# Editing a nanobody against an RHS repeat protein

The target is an RHS repeat domain-containing protein from Oceanospirillum beijerinckii.

Target sequence: MQVQTNQQLPVSFRYDAQGRISQRITHLEDSEKPNIRTWYYDDNGEQPVRIQWEDGTSSQFEYDVEGNLVSTVNPAGHSERYQYGAFDKLIQSTDPLGASTFYFYNKEGEFSGVANS

Starting nanobody, numbered sequentially along the chain: QVQLVESGGGLVQPGGSLRLSCVDSRSDFDYDIKNWYRQAPGKERELVAALLIEYVPSYADSVKGRFTISRDNAKNTVYLQMRDLKPEDTAVYYCNLVDKETVEPTPWGQGTQVTVSS

Predicted structure:
Amino acid sequence: MQVQTNQQLPVSFRYDAQGRISQRITHLEDSEKPNIRTWYYDDNGEQPVRIQWEDGTSSQFEYDVEGNLVSTVNPAGHSERYQYGAFDKLIQSTDPLGASTFYFYNKEGEFSGVANS
Amino acid sequence: QVQLVESGGGLVQPGGSLRLSCVDSRSDFDYDIKNWYRQAPGKERELVAALLIEYVPSYADSVKGRFTISRDNAKNTVYLQMRDLKPEDTAVYYCNLVDKETVEPTPWGQGTQVTVSS
């Protein structure tokens, strides 16, 4: 009988030619197949446009020309949208039902509060 | 009756590091705004870090470059990694979550004491 409790799975990472993380591989030595999380990128992007999770589901991400995250789609297919104001500050998010959250900042540019629509 | 539980504080020397944890047993953790505050004796509680959405943190100027907020949604835990600690970082640190739909913050817990002694 072999019992493994409280032990972390061996984890390795792969990187693409640009040095961006492309895979996280987790398995026990006695497992047939590893769990793999995969990151996909546009040619020159620094942030992923898609993540495939270990369970086969995925998340998707979109960015504006300044590199700000403007949309996500989670594994359940639910999307959120994000809007930015001066200095690339997040000012609004909109959930899948169309409800919005507004983000406020103080004079120093620090997050100070939220409101709903 | 559910409270956030902060932990990971302690006594450290200047330049040291600590990682604070905040565990929430509520079901809405993934989408809530996650915040860390601190309160030094005789001062008002101040926001130190916030995680507004995936990849979009906000930090107080006094901690930028030294503190990092992150989360683990599977464990309903938010973290504050503190590096290069200074005596002025001495405070009780609190976390809370804000539900975006209701804009209601979670109640304050007991906090976790961080003491940076020279």

All structures and effects described here are computed, and none has been confirmed by experiment.

Step 1. With L52V/I53F/S58T/K100S, predicted affinity falls sharply. In the starting baseline, the binder's Leu52 rests against target Leu90, Tyr103, Tyr105 and Phe111, while Lys100 hydrogen-bonds to Tyr103. Shortening both side chains may sacrifice those contacts, but the variant has no reliable modelled pose to check.

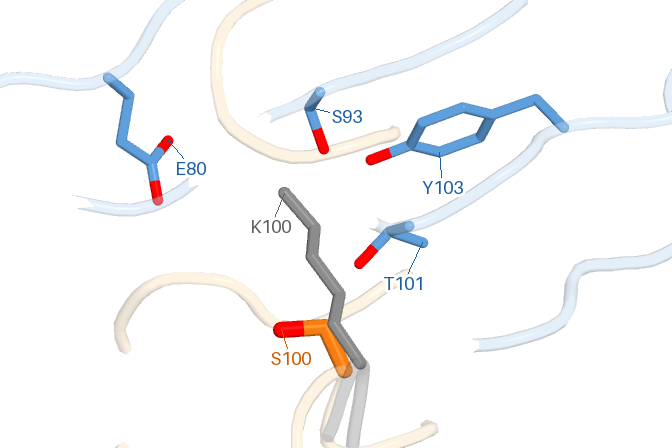
K100S overlaid on the baseline pose, with the old side chain gray, the new one orange, and target residues including Thr101 and Tyr103 blue. The close-ups each come from a single predicted structure, whose polar contacts are dashed; the text counts only contacts that most of the models share.

Step 2. Y55F/Y59K has a strongly negative predicted effect. Both CDR2 tyrosines only graze the target, Tyr55 near its Phe61 and Leu69, and Tyr59 near its Glu110. The variant cannot be placed with confidence, and such faint contacts do not explain why.

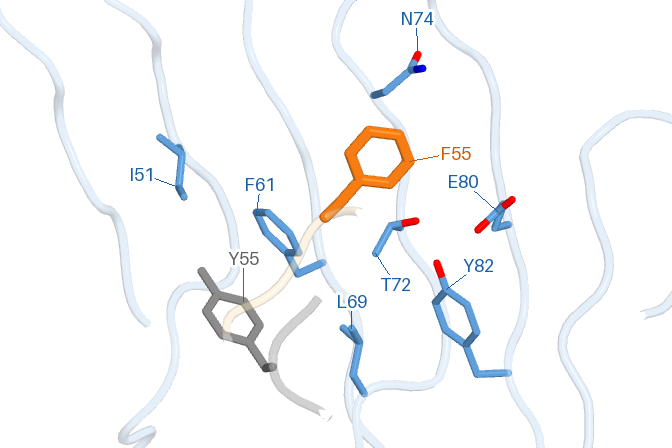
Y55F on the baseline pose, near target Phe61, Leu69 and Tyr82.

Step 3. Predicted affinity is much lower with A50N/L52Y/I53F. The binder's Ala50 and Leu52 lie against target Phe111, and Ile53 against Tyr82 and Leu90. A polar amide and two aromatic rings may fit this greasy patch poorly, though no dependable pose emerges.

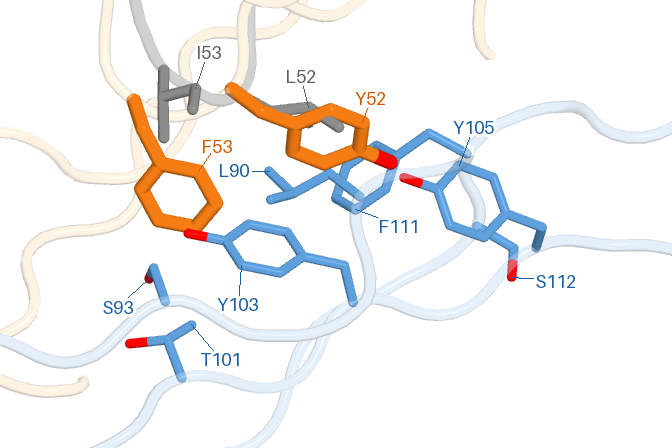
I53F and L52Y on the baseline pose, beside target Leu90, Tyr103 and Phe111.

Step 4. I53L/S58R/Y59F sends predicted affinity far down. The binder's Ser58 touches target Phe111 and hydrogen-bonds to its backbone, a short reach that long arginine might struggle to copy. With the binding mode unresolved, the other edits remain suspects too.

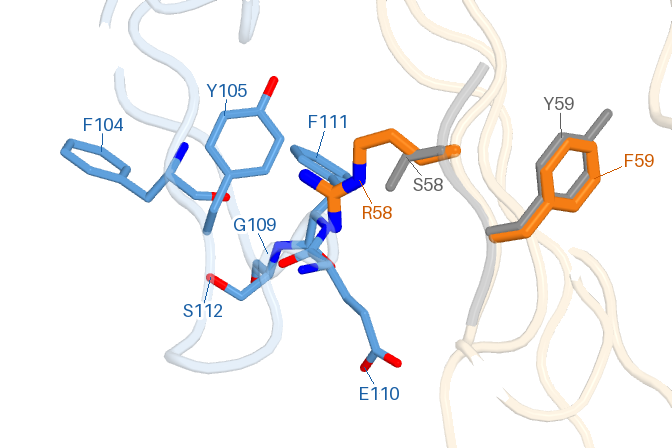
S58R and Y59F on the baseline pose, near target Glu110 and Phe111.

Step 5. Predicted affinity rises with I33V/Y55W. Where Tyr55 only brushed the surface, the binder's Trp55 settles against target Phe61 and Leu69. In CDR1, the shorter Val33 keeps target Phe111 but gives up Tyr103 and Val114. The broad indole ring is the likelier source of the gain, though neither edit is tried alone. Both enter the baseline.

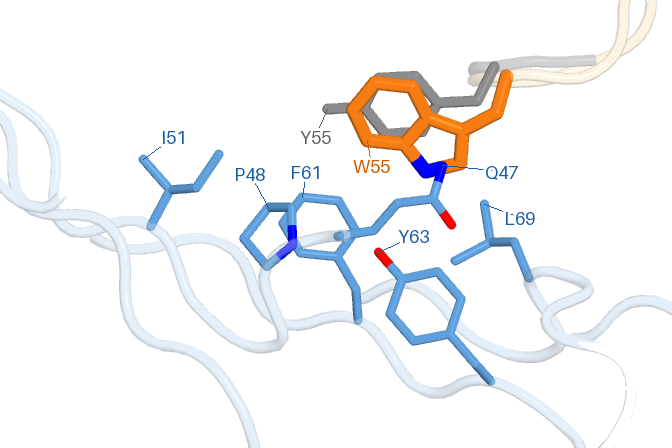
Y55W beside target Phe61 and Leu69.

Step 6. V33I/I53T/P57K/K100R has a large positive predicted effect. The binder's Ile33 regains target Val114. Thr53 loses isoleucine's contact with target Leu90 but stays against Tyr82 and adds a hydrogen bond to it. In CDR3, Arg100 trades lysine's bond to target Tyr103 for a salt bridge with Glu80 and a hydrogen bond to Ser93. Lys57 makes no lasting contact, and Leu52 loses target Tyr105. The new polar links may drive the gain, and all four edits carry forward. In this baseline, Trp55 also reaches target Trp53 and Thr72.

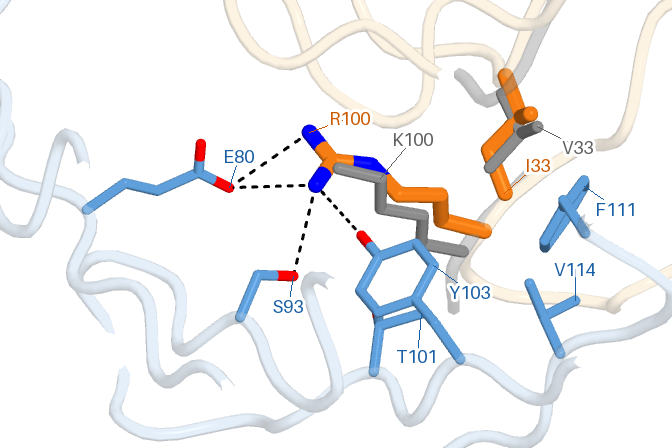
K100R and V33I, with target Glu80, Ser93, Phe111 and Val114.

Step 7. Under W55M/V56F/R100H/V103I, predicted affinity falls steeply. Methionine lacks the flat face that the binder's Trp55 offers the target, and histidine is shorter than Arg100 and mostly uncharged, a poor partner for target Glu80. Either could matter, but the pose is too uncertain to tell.

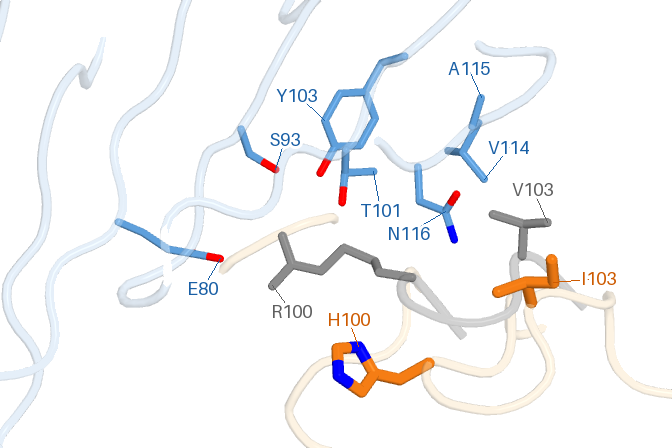
R100H and V103I on the baseline pose, near target Glu80, Ser93 and Val114.

Step 8. I33F/W55I/V98M leaves predicted affinity far lower. The binder's Ile33 fits against target Phe111 and Val114, where a ring could be too bulky, while isoleucine at 55 would cover less surface than tryptophan. No convincing complex is modelled, so both ideas are inferences.

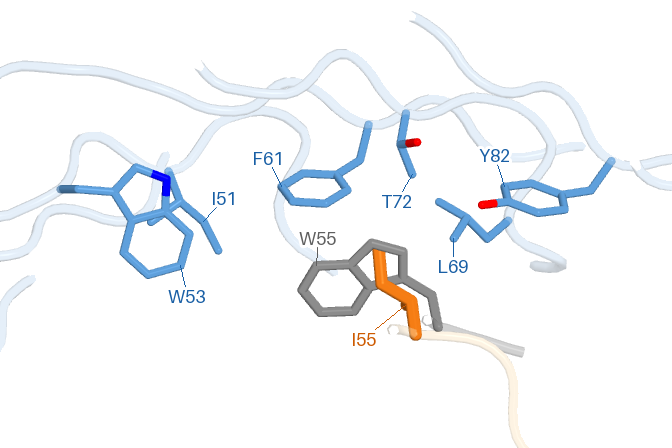
W55I among target Trp53, Phe61, Leu69 and Thr72.

Step 9. The predicted effect of K34M/T53G/W55F/T102G is heavily negative, and the placement is uncertain. Glycine removes the binder hydroxyl that bonded to target Tyr82, and phenylalanine shrinks the ring at 55. These seem likelier causes than the edits at Lys34 and Thr102, which had little or no target contact.

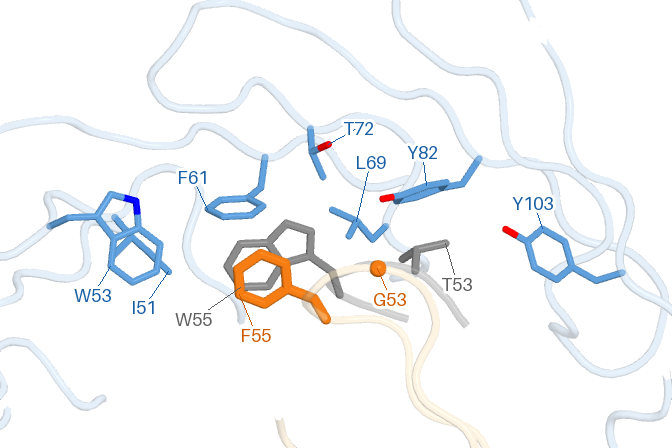
W55F and T53G on the baseline pose, with target Trp53, Phe61 and Tyr82.

Step 10. Predicted affinity falls with N35L/R100Y. The binder's Leu35 makes firmer contact with target Phe111 than asparagine did. Tyr100, however, loses arginine's links to target Glu80, Ser93 and Thr101, making a backbone hydrogen bond to Asn116 instead. The binder's Thr53 also loses its bond to Tyr82. The added hydrophobic contact apparently cannot cover these losses.

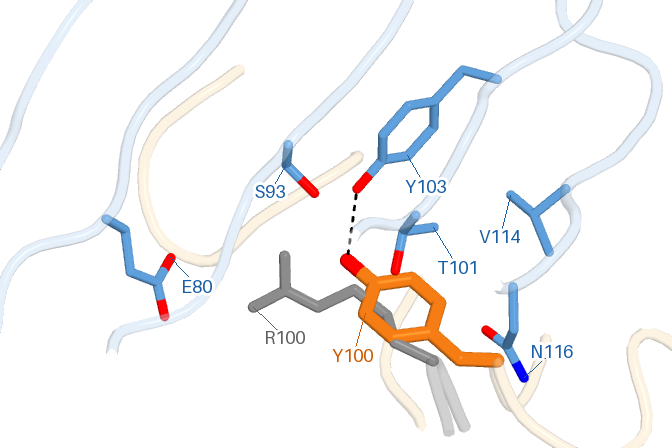
R100Y near target Glu80, Ser93 and Asn116.

Step 11. E54V/W55Y/V103F/E104K brings a large fall in predicted affinity, with no trustworthy pose. Neither binder glutamate had a steady target partner. That points tentatively to the smaller ring at 55, or to phenylalanine crowding the spot where Val103 met target Val114 and Ala115.

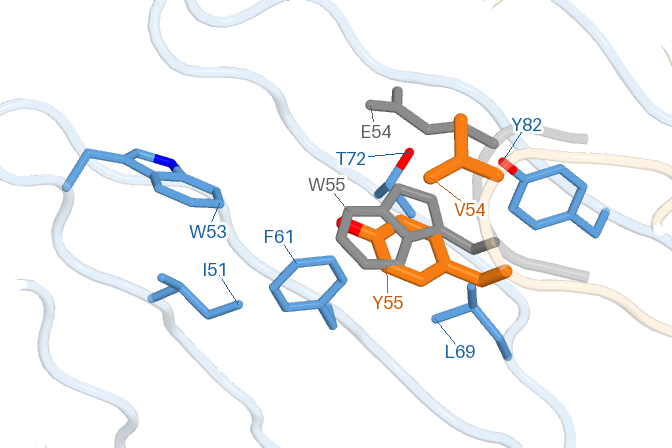
W55Y and E54V, with target Trp53, Phe61 and Leu69.

Step 12. For L52N/S58A/V98S/T102R, predicted affinity is far lower. Of the replaced binder residues, only Leu52 has substantial contacts, with target Leu90, Tyr103 and Phe111. Polar asparagine plausibly suits those neighbours badly, although the variant's position is unresolved.

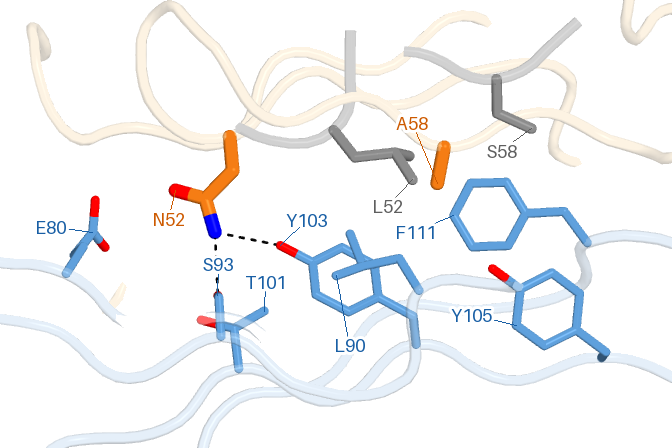
L52N and S58A near target Leu90, Tyr103 and Phe111.

Step 13. I33Q/A50I has a strongly negative predicted effect. Both binder positions face target Phe111. Glutamine brings polarity to that ring and isoleucine adds bulk where alanine fitted, but without a credible pose the two cannot be told apart as causes.

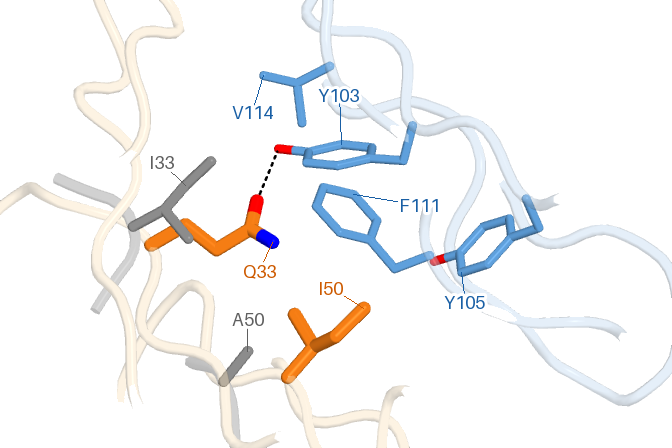
I33Q and A50I around target Phe111 and Val114.

Step 14. Predicted affinity falls a long way with T53S/W55Y/R100K/E104Q. The binder's Ser53 still touches target Tyr82, but the hydrogen bond is gone. Tyr55 keeps target Phe61, Leu69 and Thr72 while losing Trp53. Lys100 returns to target Tyr103, leaving Glu80 and Ser93, and Gln104 finds no steady partner. Several modest losses may be adding up.

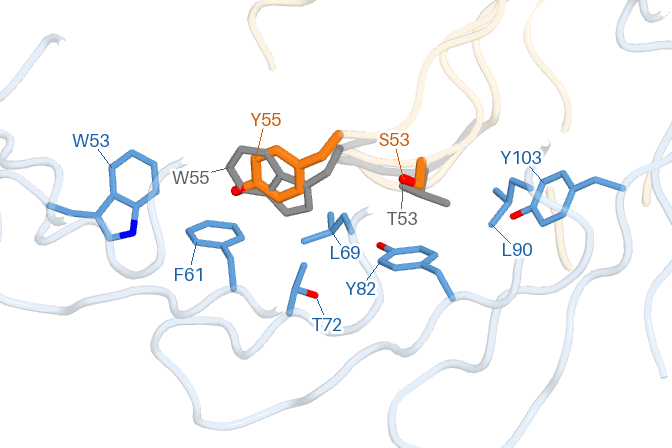
W55Y and T53S, with target Trp53, Phe61 and Tyr82.

Step 15. With I33V/R100K/V103E, predicted affinity is higher. The binder's Glu103 keeps valine's contacts with target Val114 and Ala115 and adds a hydrogen bond to the backbone of Asn116. Lys100 gives up the Glu80 salt bridge, but lies along target Thr101 and Tyr103, hydrogen-bonds to Tyr103 and makes a backbone bond to Asn116. Val33 loses target Val114, while the binder's Asn35 closes on Phe111. The salt bridge therefore looks dispensable, and R100K alone seems unlikely to explain step 14. All three edits join the baseline.

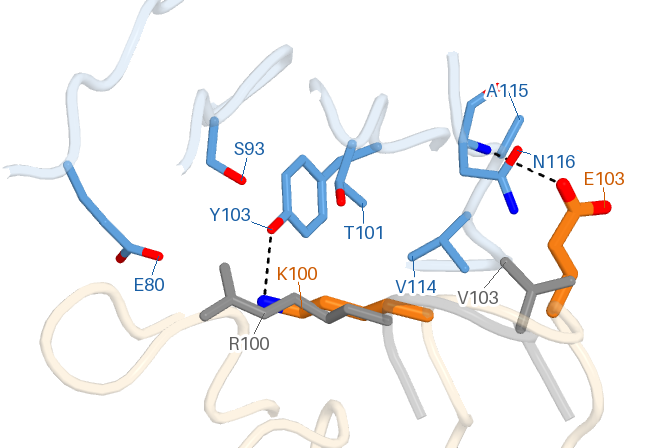
R100K and V103E beside target Tyr103, Val114, Ala115 and Asn116.

Step 16. A50F/W55M/V56I/S58Y makes predicted affinity fall drastically. Besides removing the indole at 55, it enlarges the binder's Ala50, next to target Phe111, and Val56, next to Tyr82 and Leu90. Crowding is possible, but no clear binding mode appears.

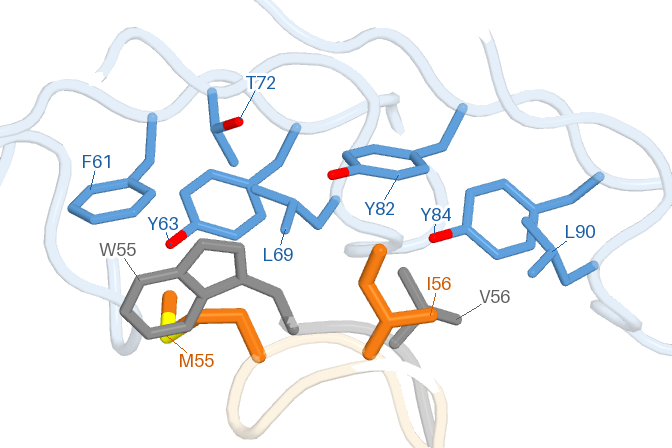
W55M and V56I near target Phe61, Tyr82 and Leu90.

Step 17. The predicted effect of V56D/E103P is large and negative. Aspartate puts a charge where the binder's Val56 met target Tyr82 and Leu90. Proline restricts the CDR3 backbone and cannot reproduce Glu103's hydrogen bond to target Asn116. The pose is unreliable, leaving both explanations open.

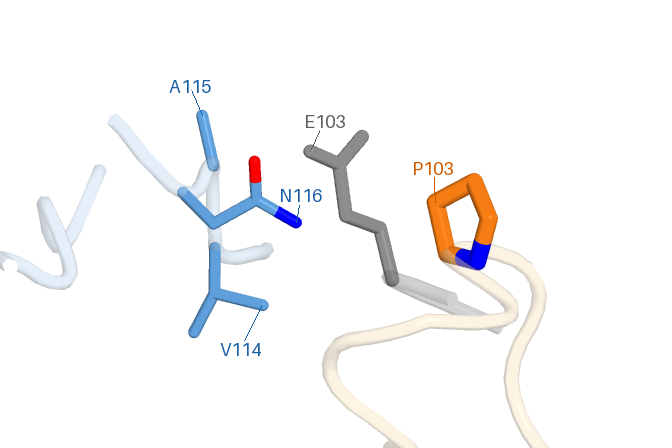
E103P on the baseline pose, beside target Val114, Ala115 and Asn116.

Step 18. Predicted affinity is much lower after W55Y/D99V. The binder's Tyr55 again misses target Trp53. Asp99 only skimmed target Val114, yet in this variant its neighbours come loose: Lys100 loses target Tyr103, and Glu101 loses its backbone bond to Asn116. Asp99 may help shape CDR3, though its effect cannot be separated from that of W55Y.

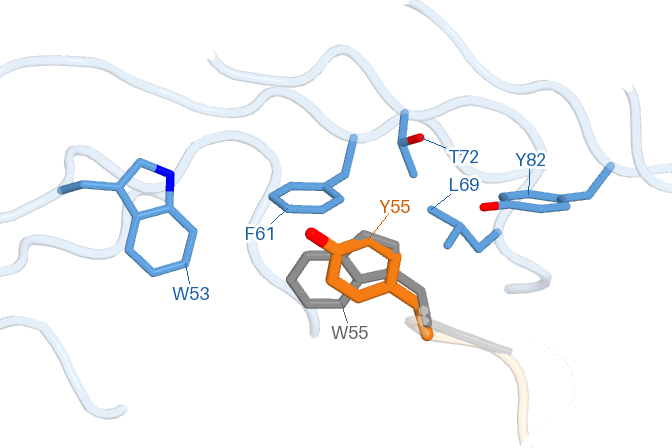
W55Y with target Trp53, Phe61, Leu69 and Thr72.

The best design is the step 15 baseline, which carries I33V/I53T/Y55W/P57K/V103E relative to the start. Its modelled interface is confident and its predicted affinity is far higher.

Final sequence: QVQLVESGGGLVQPGGSLRLSCVDSRSDFDYDVKNWYRQAPGKERELVAALLTEWVKSYADSVKGRFTISRDNAKNTVYLQMRDLKPEDTAVYYCNLVDKETEEPTPWGQGTQVTVSS

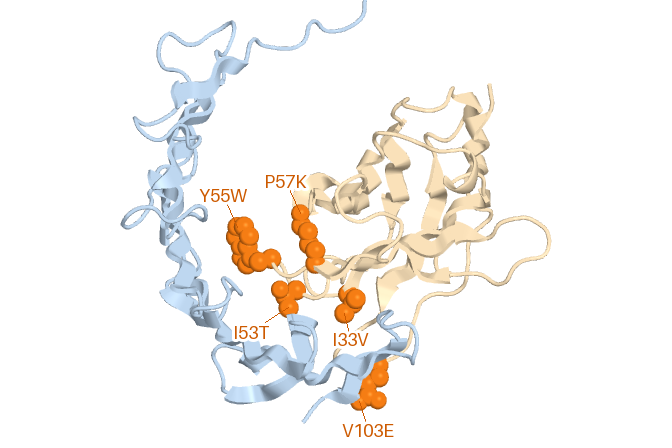
The final complex, with the target pale blue, the binder pale orange, and side chains that differ from the start as orange spheres.

The predictions favor a binder that covers this target's exposed hydrophobic strands with CDR2. Tryptophan at 55 spans target Trp53, Phe61, Leu69 and Thr72, threonine at 53 hydrogen-bonds to Tyr82, and Leu52 and Val56 share Leu90. Around target Phe111, they favor compact nonpolar side chains: valine or isoleucine at 33, alanine at 50 and the framework's Leu47. In CDR3, they favor a long positive residue at 100, either lysine reaching target Tyr103 or arginine reaching Glu80, with Glu101 and Glu103 bonding to Asn116.

They disfavor smaller side chains at 55, added bulk or polarity at 33, 50, 52 and 56, and short or aromatic residues at 100. Because edits always come in groups, these preferences are inferred from combinations, and none is established for a single position.